Scientist: The target is a bacterial DUF86 domain-containing protein: MPSRSWQFRIDDIVEAINKIERYTYGIDFASWQNDEKTVDAVIRNLEVIGEASSHLPIEIQEQYEDVPWGMMKGIRNILAHEYFGVDLEIVWKTVKEDLPILKKRLL

The starting minibinder is: MSKKLSKEEAEKLLEEIKELYEEGKEKREKVIKKIEEKGNDEELIVLANFYQRLMEILASIYKSIEEREKQ

In silico complex, binder last:
């Protein structure tokens, strides 16, 4: 009997962050924003993070009470409807400044 | 020739964004209050910044939808 179904959700989040880091490694914002495939790949993995967050049991979310799980789920829902409206500079800051900290918290 | 959300869908989405933004603002304010009580705890500062970033994402999407509804 699997005793770690919620652990797969944490692993999915960490792996999505790792993918984003690989896709943006060694390039700057100007290069990234003009590479439509890589922009799309980053946004898709942000949605993976939010989707996985929405599936964590509440007792697991409480172990990481300083992570904004509800907002991450809410942002994923909004991105699914309005992907093209997001400001890429803000996404870039999220990727470079915020996701490494989230990953460290989840490791 | 517009491939936009219907007016009703856009209004609903704007309200959902506004509600989530206000939730983030409230939660960020609670984190700031904890910083005032505990001093400059770096983990709390990072969390406050994380809420602020999520609010900025929401605001940018809100503005984008709002501008398209004026066309």
């Amino acid at each position: 009997m699997p005793s770690r179904s919620w652990q797969f959700r944490i692993d999915d989040i960490v792996e999505a962050i790792n993918k984003i880091e690989r896709y943006t490694y060694g390039i700057d914002f100007a290069s990234w924003q003009n590479d439509e495939k890589t922009v799309d790949a980053v946004i898709r993995n942000l949605e993976v993070i939010g989707e996985a967050s929405s599936h964590l049991p509440i007792e697991i979310q409480e172990q990481y009470e300083d992570v904004p799980w509800g907002m991450m789920k809410g942002i994923r829902n909004i991105l699914a409807h309005e992907y093209f409206g997001v400001d890429l500079e803000i996404v870039w800051k999220t990727v470079k400044e915020d996701l490494p900290i989230l990953k460290k918290r989840l490791l | 020739m517009s491939k936009k959300l219907s007016k009703e869908e856009a209004e609903k989405l704007l309200e959902e964004i506004k509600e989530l933004y206000e939730e983030g603002k409230e939660k960020r304010e609670k984190v700031i209050k904890k910083i005032e009580e505990k001093g400059n705890d770096e983990e709390l500062i990072v969390l406050a910044n994380f809420y602020q970033r999520l609010m900025e994402i929401l605001a940018s999407i809100y503005k984008s939808i709002e501008e398209r509804e004026k066309q």

How does it sit?

Colleague: Two binder helices cover a largely hydrophobic patch, including target P68, M71, I75 and I78. Binder R53 forms salt bridges with target E97 and D98, and binder R68 with target E82. All structures and binding effects here are computed estimates that experiments would have to confirm.

Scientist: What do the swaps L20A and F50W do? L20, in the binder's first helix, touches target M71 and G74. F50, in the second, touches target P68, M72, D98 and L102.

Colleague: Predicted affinity falls sharply, so the starting design remains the parent sequence, which only an improved variant replaces. A20 just grazes target M71, while W50 trades target M72 for V67. Either swap could loosen the hydrophobic packing.

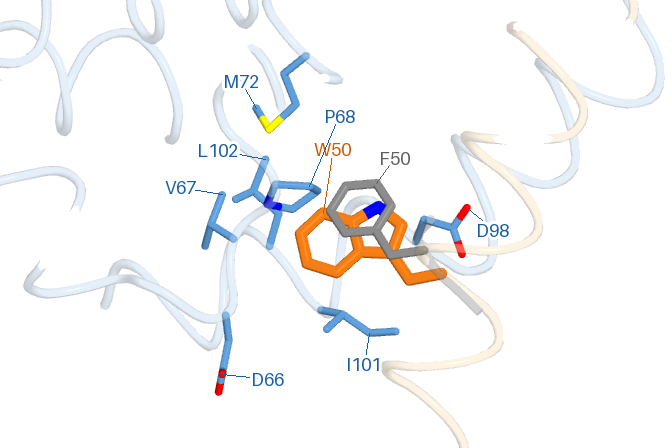
F50W is shown near target P68, M72 and L102, with the old side chain gray, the new one orange and target residues blue. These views use one predicted model apiece and draw its polar contacts as dashes; only those that persist from model to model count as bonds in the text.

Scientist: And L20A with I65F, where binder I65 rests against target E82?

Colleague: Predicted binding is greatly reduced. A20 only skims the surface, and F65 finds no steady partner. Both variants share L20A, suggesting that leucine's bulk matters, though neither isolates it.

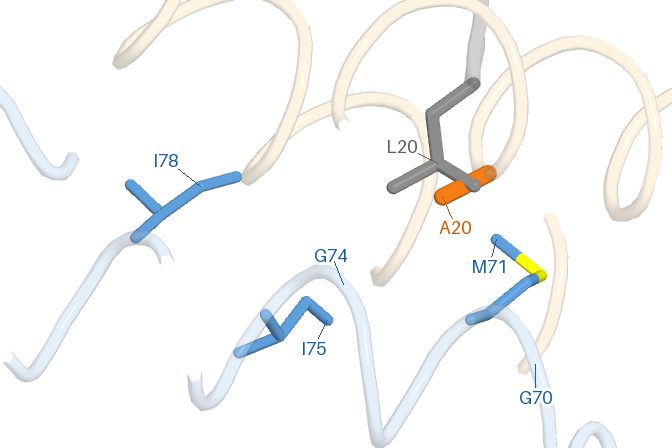
L20A is shown with target G70, M71 and G74.

Scientist: What about G24K and L54M? Binder G24 brushes target M71, and L54 lies against target P68, M71 and I75.

Colleague: That variant is far less likely to bind, by the model. It has no reliable placement, so contacts cannot explain why. Lysine may be too large for glycine's space.

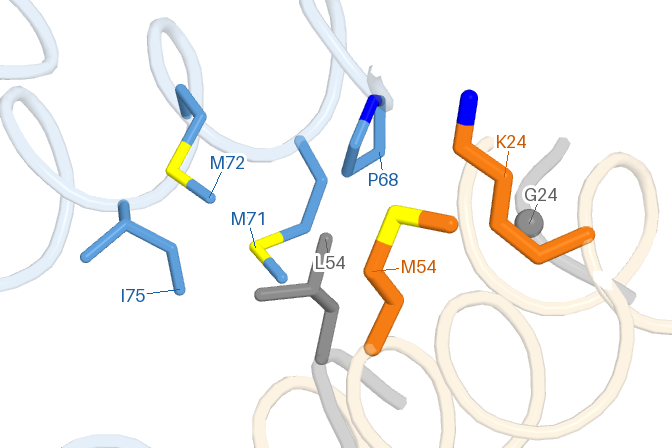
L54M and G24K are shown with target P68, M71 and I75.

Scientist: Suppose F50L and L54N change those two binder residues that share target P68?

Colleague: Predicted affinity falls. L50 loses target M72 and L102, and N54 loses target P68. Polar asparagine probably suits this oily patch poorly, although either swap could contribute.

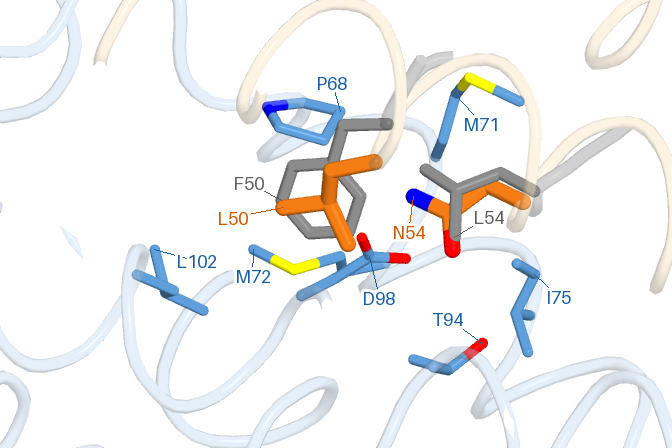
F50L and L54N are shown with target P68, M71, M72 and L102.

Scientist: How about F50M with E56R, where binder E56 touches target I90?

Colleague: Predicted binding is improved, and both swaps enter the parent sequence. M50 loses target L102 but keeps P68, D98 and, unlike tryptophan or leucine, M72. R56 still touches target I90. Flexible methionine may fit better, or arginine may suit the acidic neighborhood.

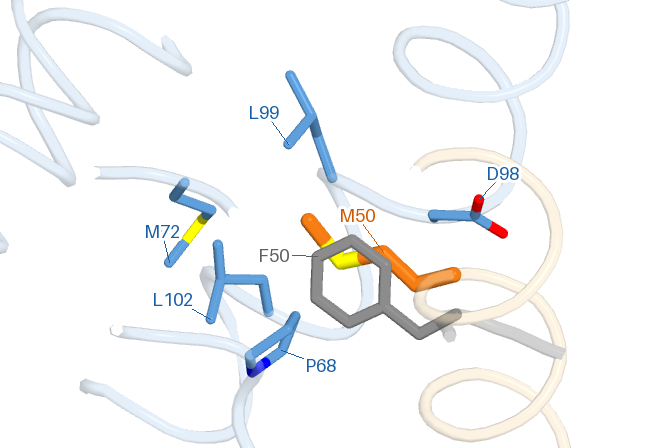
F50M is shown with target P68, M72 and D98.

Scientist: What of I17V and Y51F? Binder I17 touches target I78, while Y51 meets target V67, P68 and M71 and hydrogen-bonds to the V67 backbone.

Colleague: Predicted binding is essentially unchanged, so neither is kept. V17 still reaches target I78. F51 loses the hydrogen bond but retains the packing, suggesting that the ring matters more than the hydroxyl.

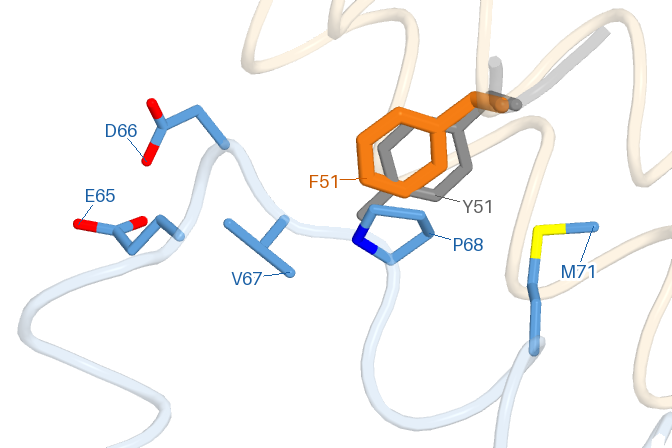
Y51F is shown with target V67, P68 and M71.

Scientist: And L47F with S60G? Binder L47 contacts target D66, V67 and R105, and S60 hydrogen-bonds to the target backbone at G85 and D87.

Colleague: Predicted affinity rises, and both carry forward. F47 keeps those neighbors and adds target L102, while G60 gives up the hydrogen bonds. The larger ring plausibly fills space better, but its effect is not isolated.

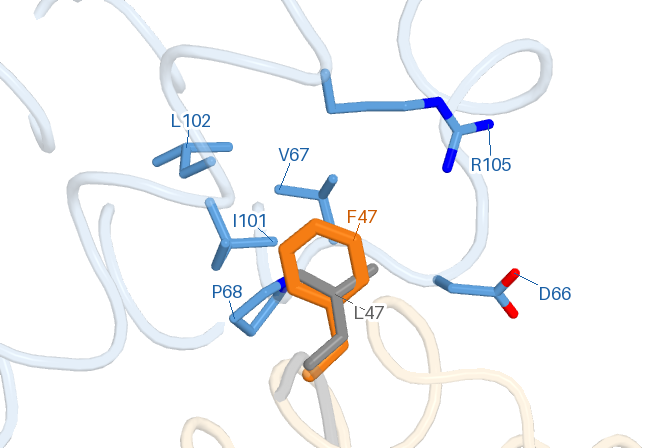
L47F is shown with target D66, V67, L102 and R105.

Scientist: What about G60A and S64A? Both binder residues graze target G85, and S64 also brushes target E82 and F84.

Colleague: Predicted affinity holds about level, and the parent sequence stays. Both alanines touch the target loop only lightly, so these positions probably contribute little.

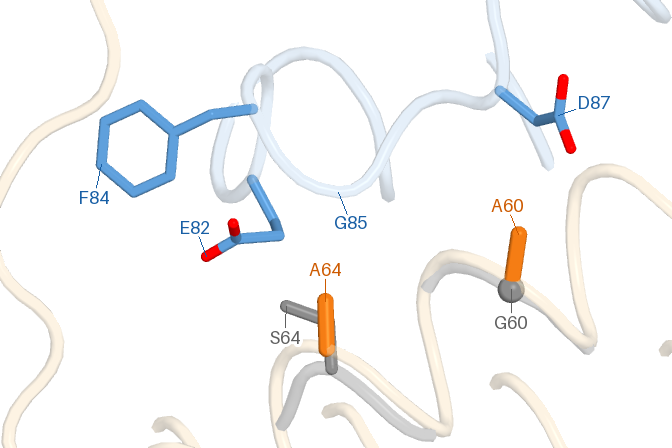
S64A and G60A are shown with target E82, G85 and D87.

Scientist: Take R53S and L54R. Binder R53 pairs with target E97 and D98, while L54 still covers target P68, M71 and I75.

Colleague: Predicted affinity falls steeply, and no dependable complex emerges. Likely causes are removing the salt bridges, pushing a charge into the hydrophobic patch, or both.

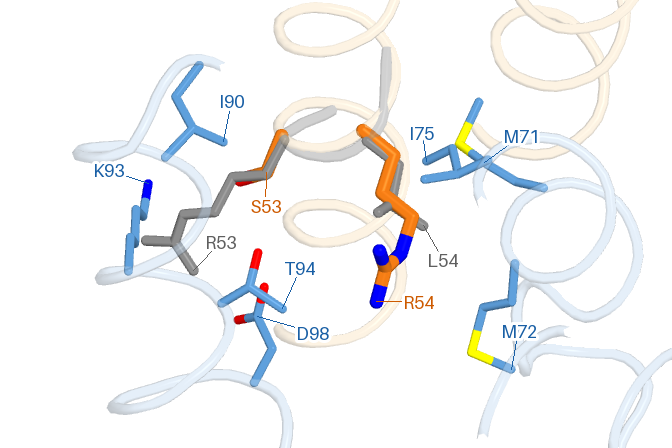
R53S and L54R are shown with target M71, I75 and D98.

Scientist: And Y51V with L58E? Binder Y51 sits on target P68 and M71, and L58 on target M71 and I75.

Colleague: By the model, this variant is much less likely to bind. Its placement is uncertain, so I can only infer that losing the ring or setting a carboxylate against nonpolar side chains is costly.

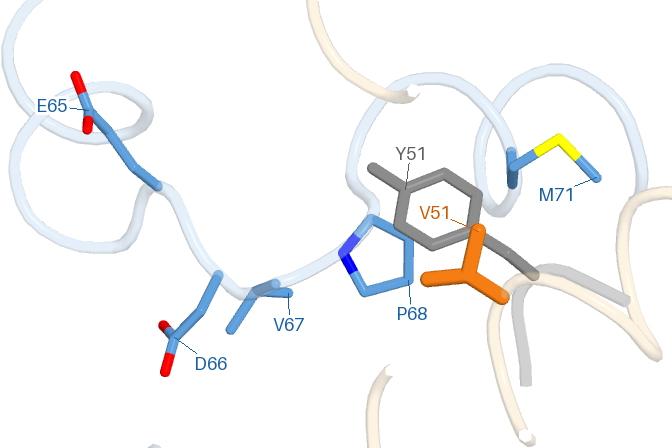
Y51V is shown with target V67, P68 and M71.

Scientist: What happens with K3L and I61M? K3, in the binder's opening loop, grazes target H81, and I61 meets target I78, E82 and V86.

Colleague: There is little change in predicted binding, and neither is adopted. L3 has no steady contact, and M61 exchanges target V86 for L79, apparently a comparable hydrophobic fit.

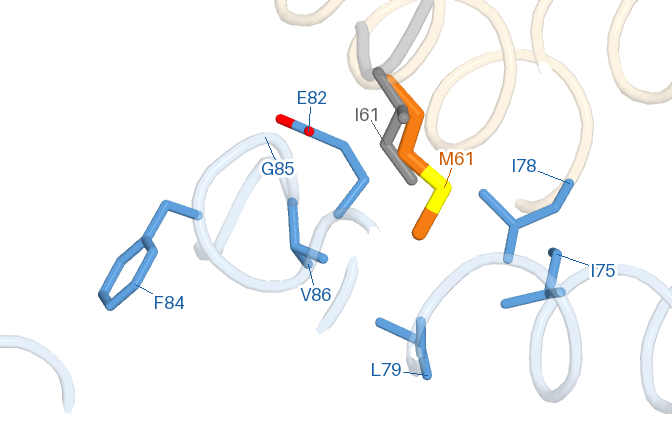
I61M is shown with target I78, L79, E82 and V86.

Scientist: How about M55F and L58I? Binder M55 just reaches target M71, which L58 contacts along with target I75.

Colleague: Predicted affinity is about the same, leaving the parent sequence in place. F55 settles against target M71, while I58 keeps only target I75. The gain and loss may cancel.

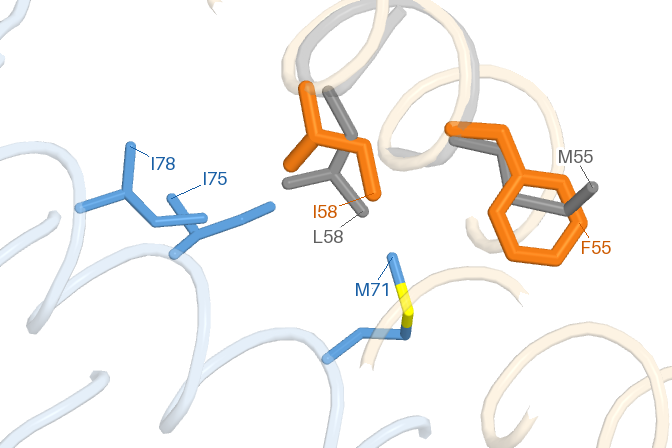
L58I and M55F are shown with target M71, I75 and I78.

Scientist: And L13Q with R56Y? Binder L13 touches target I78, and R56 touches target I90.

Colleague: Predicted binding hardly moves, so neither stays. Q13 skims target I78 and H81, and Y56 still meets target I90. That suggests position 56 does not require a positive charge.

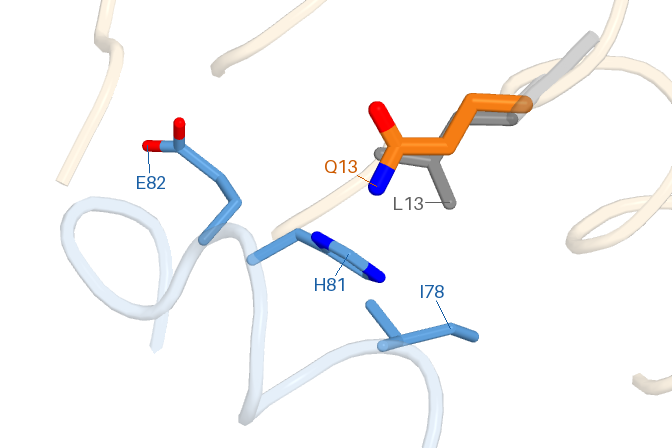
L13Q is shown with target I78, H81 and E82.

Scientist: What about R53K and I57L? Besides its salt bridges, binder R53 leans on target I90, K93 and D98. I57 touches target I90 and V91.

Colleague: The model makes this variant more likely to bind, and both swaps join the parent sequence. K53 keeps the salt bridges and trades target I90 for T94. L57 loses target V91 but spans I75, V86, D87 and I90. Better packing with the charge preserved is a plausible reason, though the credit cannot be divided.

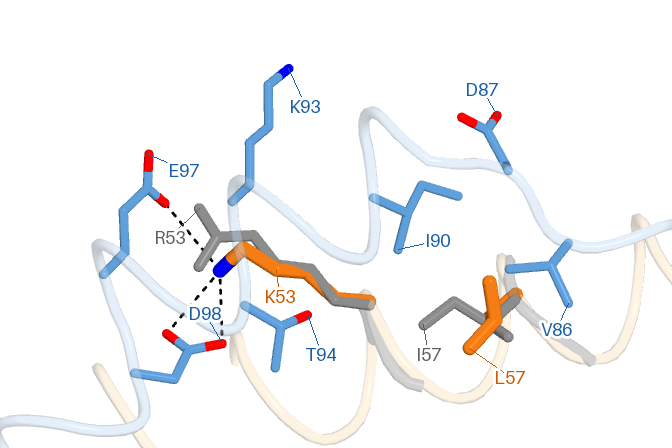
R53K and I57L are shown with target V86, I90, E97 and D98.

Scientist: And M1S with S2M? Binder M1 has no steady contact, while S2 brushes target H81, Y83 and F84.

Colleague: Predicted binding is effectively unchanged, and neither carries forward. M2 lies against target E82, Y83 and F84, but contacts from a presumably mobile chain end may be worth little.

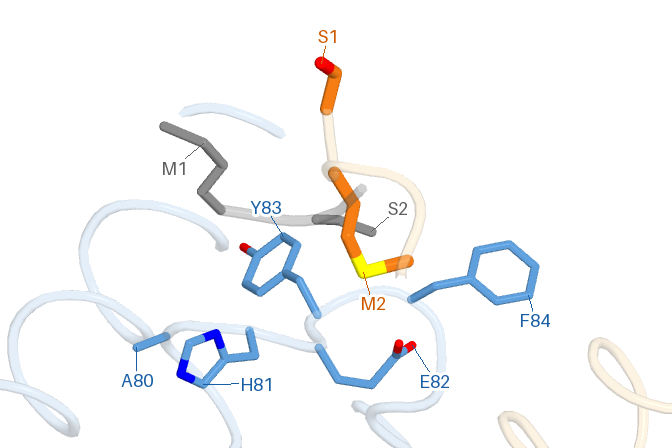
S2M and M1S are shown with target E82, Y83 and F84.

Scientist: What do K34I and V46A do? Binder K34 forms salt bridges with target E65 and D66, and V46 contacts target D98 and I101.

Colleague: They reduce predicted binding. I34 merely grazes target E65, and A46 keeps only target I101. Lost charge pairing, thinner packing or both could be responsible.

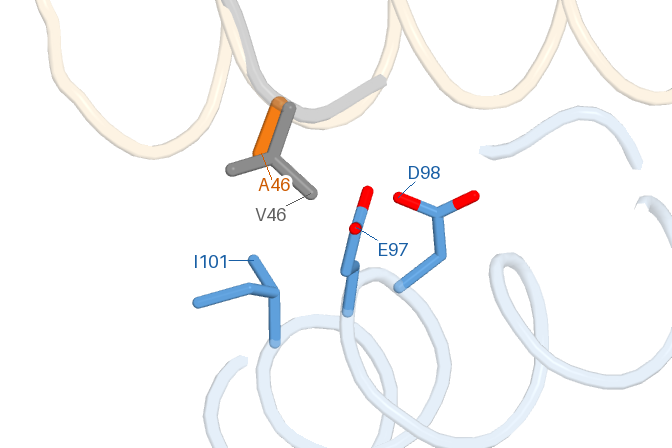
V46A is shown with target E97, D98 and I101.

Scientist: And K3R with K53Q? Binder K3 now has no steady partner, while K53 pairs with target E97 and D98.

Colleague: Predicted affinity falls. R3 likewise finds no partner, and neutral Q53 loses the salt bridges, touching only target K93. That points to the missing charge at binder position 53 as the likelier cause.

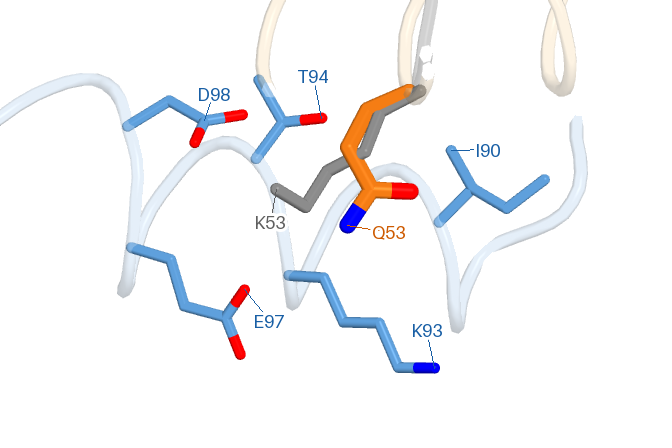
K53Q is shown with target K93, E97 and D98.

Scientist: Which design comes out best overall?

Colleague: The one carrying L47F, F50M, R53K, E56R, I57L and S60G, whose predicted binding is greatly improved over the start, with a confidently modelled interface. Its sequence is: MSKKLSKEEAEKLLEEIKELYEEGKEKREKVIKKIEEKGNDEELIVFANMYQKLMRLLAGIYKSIEEREKQ

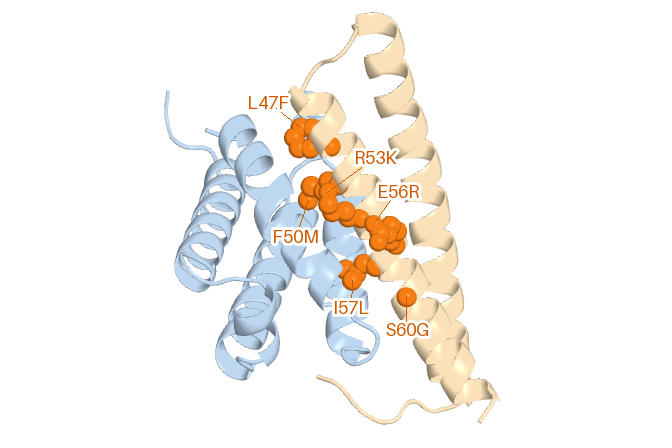
The whole final complex is shown with the target pale blue, the binder pale orange and side chains that differ from the start as orange spheres.

Scientist: So what does this target want from a binder?

Colleague: The predictions favor a hydrophobic center flanked by complementary charges, though paired swaps leave individual roles inferred. Binder leucines 20, 54 and 58 cover the patch around target M71 and I75, with an aromatic ring at binder 51 over target P68. Binder F47 reaches target L102, flexible M50 meets target M72, and L57 spans target I75 to I90. Positive side chains at binder 34 and 53 face the target's acidic pairs, E65 with D66 and E97 with D98. The binder's opening loop and positions 56, 60 and 64 look more tolerant.

The predictions argue against shrinking binder L20 or Y51, crowding G24, putting polar or charged side chains at 54 or 58, and removing the positive charge at 34 or 53.